# Side-chain changes in a nanobody against a C-deglycosylation enzyme beta subunit

Target, the C-deglycosylation enzyme beta subunit from Actinomycetes: MFRERIIVDDSLAVTPDGYELAVRLPWYRALPVSAIEQLEVTLDGARAPDDAITFEVNGRARTLAEARGDWDDVWYVLDDALVRVAAPAPGPAGGTHELQVVLGVRIPYLPVAGKPLLMTERCTKTMPAKETAA

Starting nanobody, numbered sequentially along its chain: EVQLVESGGGLVQTGDSLRLSCAASGSISRYFEVAWFRQAPGKQRELVARVFTDGVAQYADFAKVRFTISRDTAKQTVYLQMSSLRPEDTAVYYCAVRDEFRPYWGQGTQVTVSS

All structures and outcomes here were predicted by computer, and none was measured.

1. The first candidate combined E33->M in the binder's CDR1 with T53->N in CDR2, and was predicted to perform better than the starting design. E33 had rested against target W71, and M33 kept that contact while reaching target S34. Methionine plausibly suited the aromatic ring better than a carboxylate did. N53 lost threonine's hydrogen bond to the target G114 backbone and found no lasting partner. Neither change could be credited alone, and both entered the baseline, the best design so far.

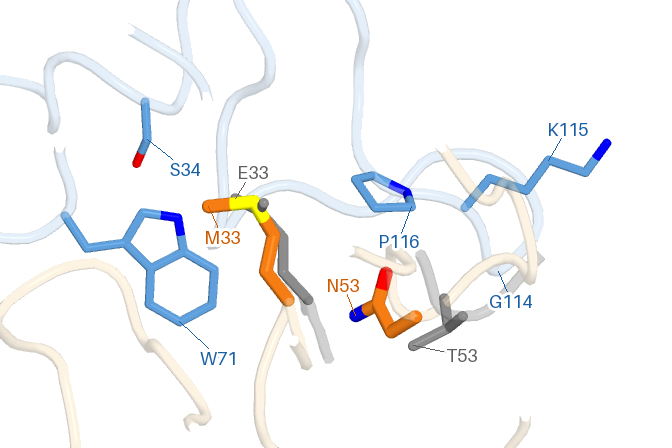
E33->M and T53->N, with old side chains in gray, new ones in orange, and target S34, W71, G114, K115 and P116 in blue. Throughout, dashed lines are the polar contacts of just the one model drawn; only those that persist from model to model count as bonds in the text.

2. For M33->L with Q58->L, the computed outcome relative to the baseline was a large loss. M33 had touched target S34 and W71, while Q58 in CDR2 had hydrogen-bonded to target E37. Leucine's branched, nonpolar side chain could reproduce neither methionine's shape nor that bond, but the candidate could not be placed reliably, leaving the cause uncertain. Both changes were dropped.

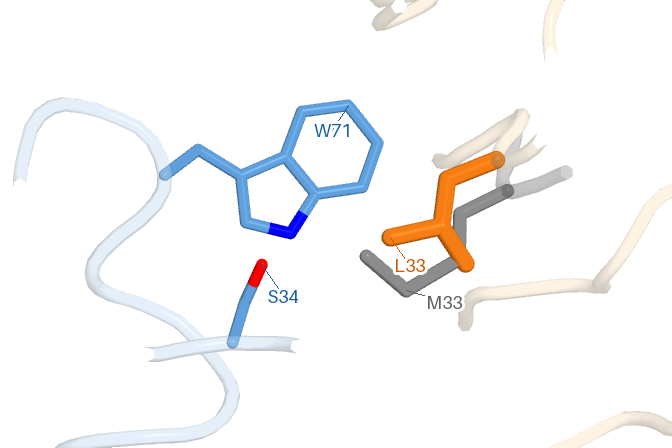
M33->L beside target S34 and W71.

3. When the binder carried M33->E and V34->L, its predicted affinity fell. E33 still lay against target W71 and formed hydrogen bonds to it and to target S34, which may not have repaid the cost of partly burying a charge. Binder residue 34 only grazed target W71, as valine or leucine. The baseline stood.

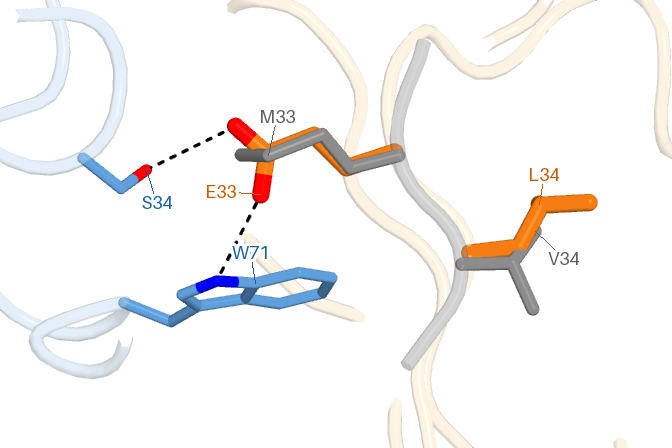
M33->E and V34->L near target S34 and W71.

4. The changes R50->F and A96->W hurt modelled binding severely. R50 in CDR2 had formed a salt bridge with target E37 and hydrogen bonds to the backbone of target S34 and R68, which a phenyl ring could not supply. A96 in CDR3 had sat against target W71, where tryptophan may have been too bulky. No dependable complex emerged, and neither change was kept.

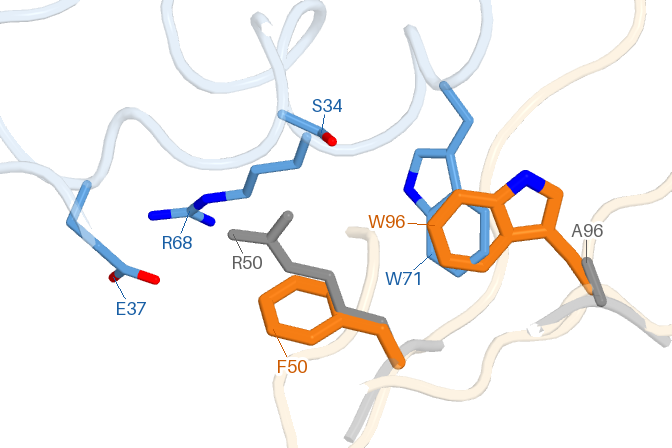
R50->F and A96->W laid onto the baseline's pose, with target S34, E37, R68 and W71.

5. The candidate with V34->S and Q58->N was predicted to bind more strongly. Binder residue 34 remained at the fringe of target W71. The shorter amide at 58 exchanged a hydrogen bond to target E37 for contact with target R68, while binder R50 lost its salt bridge and its bond to the target R68 backbone. These contacts did not readily explain the gain. Both changes joined the baseline.

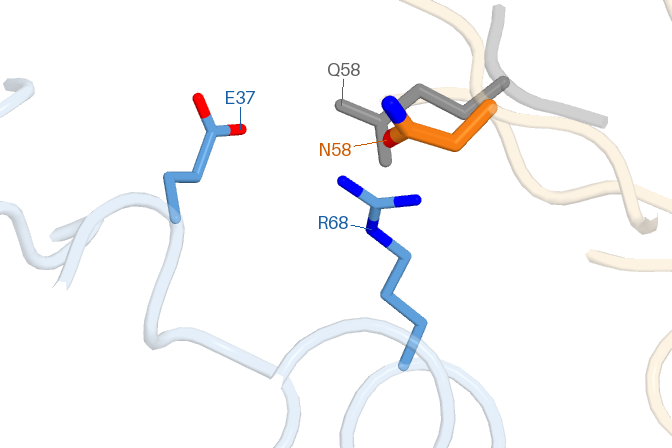
Q58->N with target E37 and R68.

6. Introduced together, M33->V and R50->T were a major setback for predicted binding. V33 still met target W71 but no longer reached target S34. T50 merely brushed target W71, giving up arginine's bond to the target S34 backbone and its contact with target R68. Both replacements were probably too short to span the same gaps, and both were discarded.

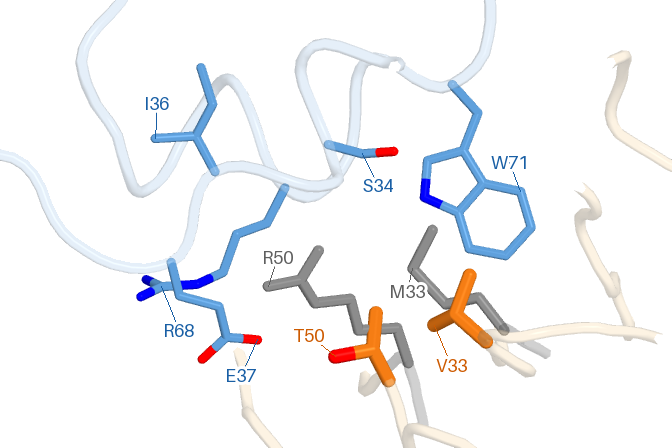
R50->T and M33->V among target S34, I36, E37, R68 and W71.

7. Against the target, the binder with S34->Y and P103->T was computed to perform worse than the baseline. Y34, like serine, hardly engaged target W71. In CDR3, T103 preserved proline's contact with that tryptophan and added hydrogen bonds to its backbone and to target D72. Proline's rigidity may have been worth more than those bonds, though tyrosine's bulk could also have contributed. Neither change was retained.

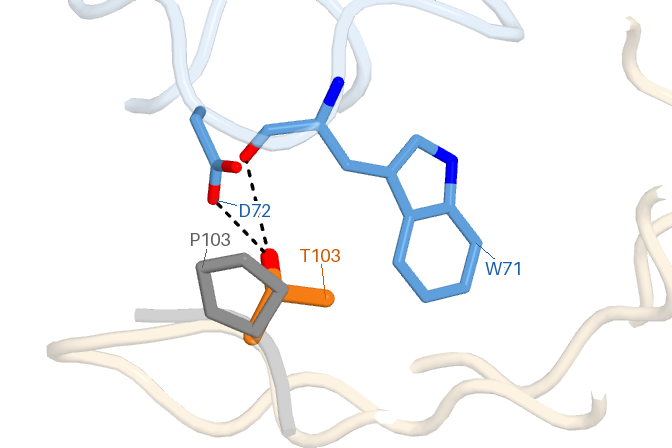
P103->T beside target W71 and D72.

8. The predicted result of F32->E with R98->F was a heavy loss against the baseline. F32 in CDR1 had nestled among target A35, R106, P108 and P116, a largely nonpolar setting that probably suited a ring better than a carboxylate. R98 in CDR3 had contacted target P32 and W71 and hydrogen-bonded to the latter's backbone. No trustworthy arrangement was found for the candidate, and the baseline stayed.

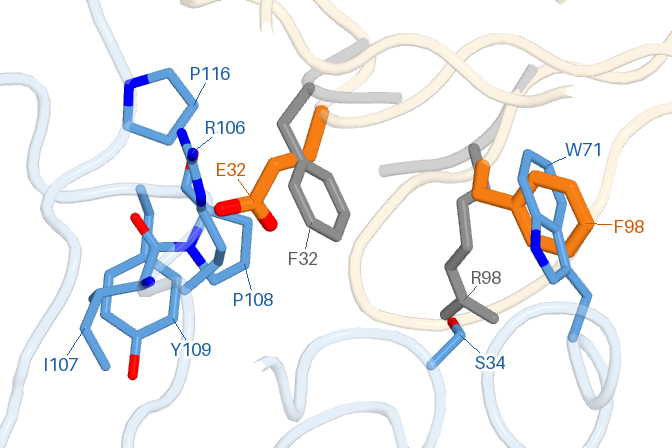
F32->E and R98->F superimposed on the baseline's pose, with target residues including W71, R106, P108 and P116.

9. With V56->T in CDR2, the binder's expected affinity rose. Valine had only skimmed target R106, whereas threonine, similar in size but bearing a hydroxyl, hydrogen-bonded to target K115. Binder R50 regained its salt bridge with target E37, and binder F52 shifted from that glutamate to target K115 and P116, although some other contacts lapsed. The new hydrogen bond may have helped seat the loop. This change, tested alone, entered the baseline.

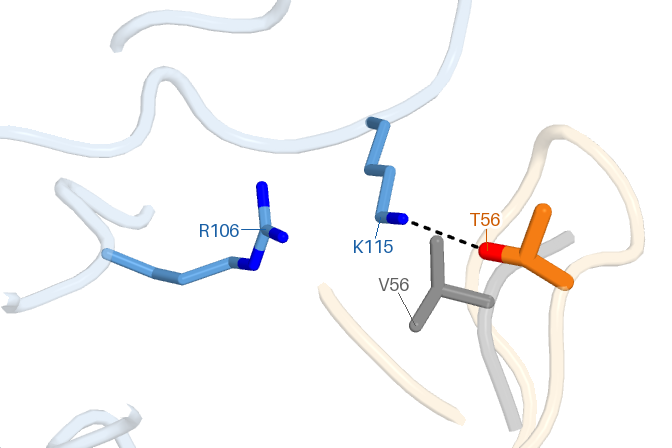
V56->T with target R106 and K115.

10. The N53->Y change badly hurt predicted binding. In this baseline, N53 lay against target G114, and their backbones shared a hydrogen bond. So close an approach may have left no room for a large ring, although the candidate gave no reliable structure to confirm a clash. N53 stayed.

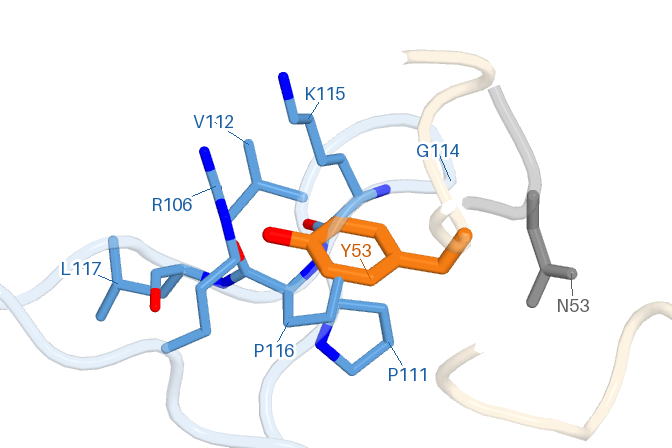
N53->Y laid onto the baseline's pose, with target residues including R106, G114, K115 and P116.

11. The candidate carrying V97->M and R98->F was expected to bind far less strongly. V97 had scarcely reached target W71, while R98 had pressed against target P32 and W71. The new contacts could not be modelled with confidence. R98->F had now appeared in two large losses, which suggested that the long, flexible arginine mattered, but neither candidate isolated it. Both changes were set aside.

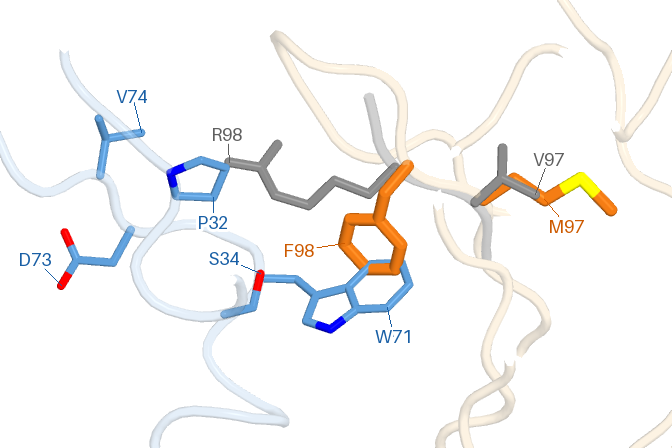
R98->F and V97->M superimposed on the baseline's pose, with target P32, S34, W71, D73 and V74.

12. In this binder, F32->L with E100->D was a setback for computed binding. L32 kept target P108 but lost target P32 and P116. D100 in CDR3 likewise kept target P108 but lost target Y109. Each change preserved the general chemistry while shrinking the side chain, so reduced coverage was a likely cause. The baseline was unchanged.

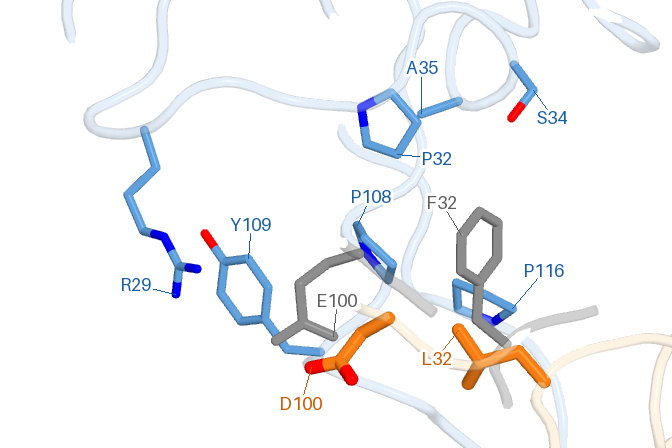
F32->L and E100->D near target residues including P32, P108, Y109 and P116.

13. The variant with N53->S and P103->A performed far worse than the baseline in the prediction. S53 lost the contact and backbone bond with target G114, and binder F52 parted from target K115 and P116. A103 still touched target W71 but lacked proline's constraining ring. Either a displaced CDR2 or a looser CDR3 could have been responsible, and neither change was carried forward.

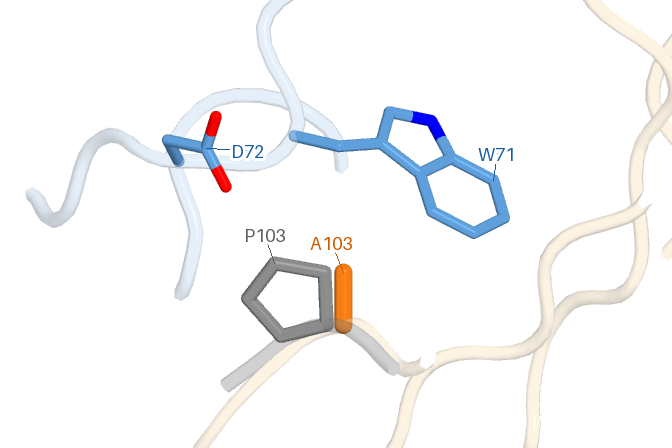
P103->A beside target W71 and D72.

14. Compared with the baseline, R50->S gave a large loss in modelled binding. Arginine had paired with target E37, bonded to the target S34 backbone and lain against target R68 despite their like charges. Serine held no persistent contact, and binder T56 also lost its bond to target K115. This single change isolated the importance of R50, probably owed to its reach and polar tip. Arginine was retained.

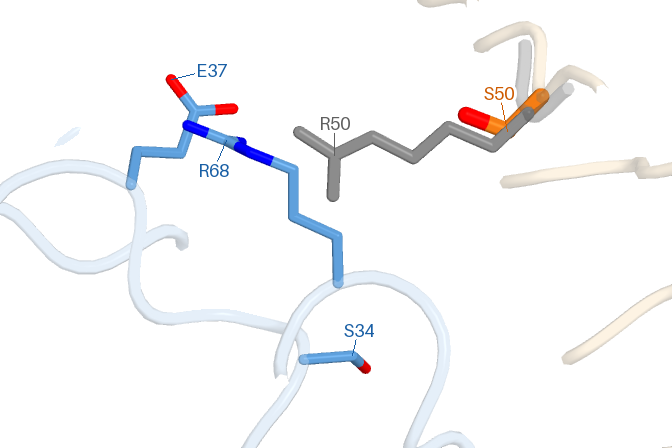
R50->S with target S34, E37 and R68.

15. When the binder carried M33->Q and S34->L, its predicted affinity held about steady. Q33 kept methionine's contact with target W71 and met target S34 through a hydrogen bond, suggesting that a long, uncharged side chain sufficed. L34, like serine, remained peripheral to target W71. With no clear gain, the baseline stood.

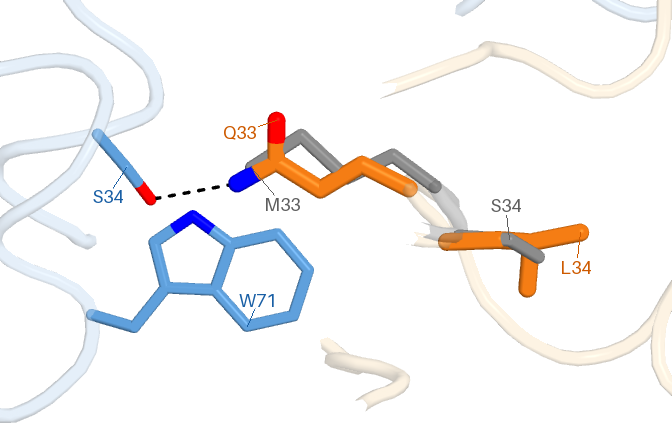
M33->Q and S34->L near target S34 and W71.

The best design was candidate 9, which carried E33->M, V34->S, T53->N, V56->T and Q58->N. It was predicted to bind far better than the start, with a confidently modelled interface.

Final sequence: EVQLVESGGGLVQTGDSLRLSCAASGSISRYFMSAWFRQAPGKQRELVARVFNDGTANYADFAKVRFTISRDTAKQTVYLQMSSLRPEDTAVYYCAVRDEFRPYWGQGTQVTVSS

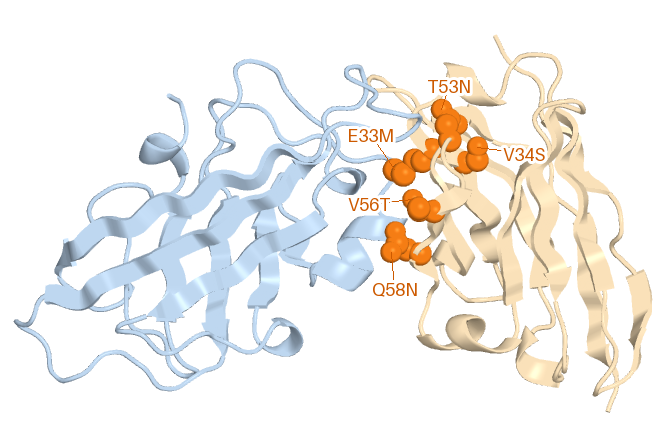
The final complex, with the target in pale blue, the binder in pale orange and side chains that differ from the start as orange spheres.

Overall, the predictions favored a binder that surrounded target W71 with M33, A35, F37, A96, R98 and P103. Binder position 33 appeared to need a long, uncharged side chain such as methionine or glutamine. Binder R50 supplied a long, positively charged link to target S34, E37 and R68. Along target G114 to P116, the preferred CDR2 combined aromatic F52, backbone bonds from N53 and D54, and a hydroxyl at T56. Binder F32 and E100 covered the region around target P108 with a ring and a long acidic side chain.

The predictions most clearly disfavored shortening binder R50 or placing a bulky ring at 53. Paired changes also argued, less directly, against a negative charge at 33, a large residue at 96, and replacing F32, R98 or P103. Added hydrogen bonds alone did not ensure a predicted gain.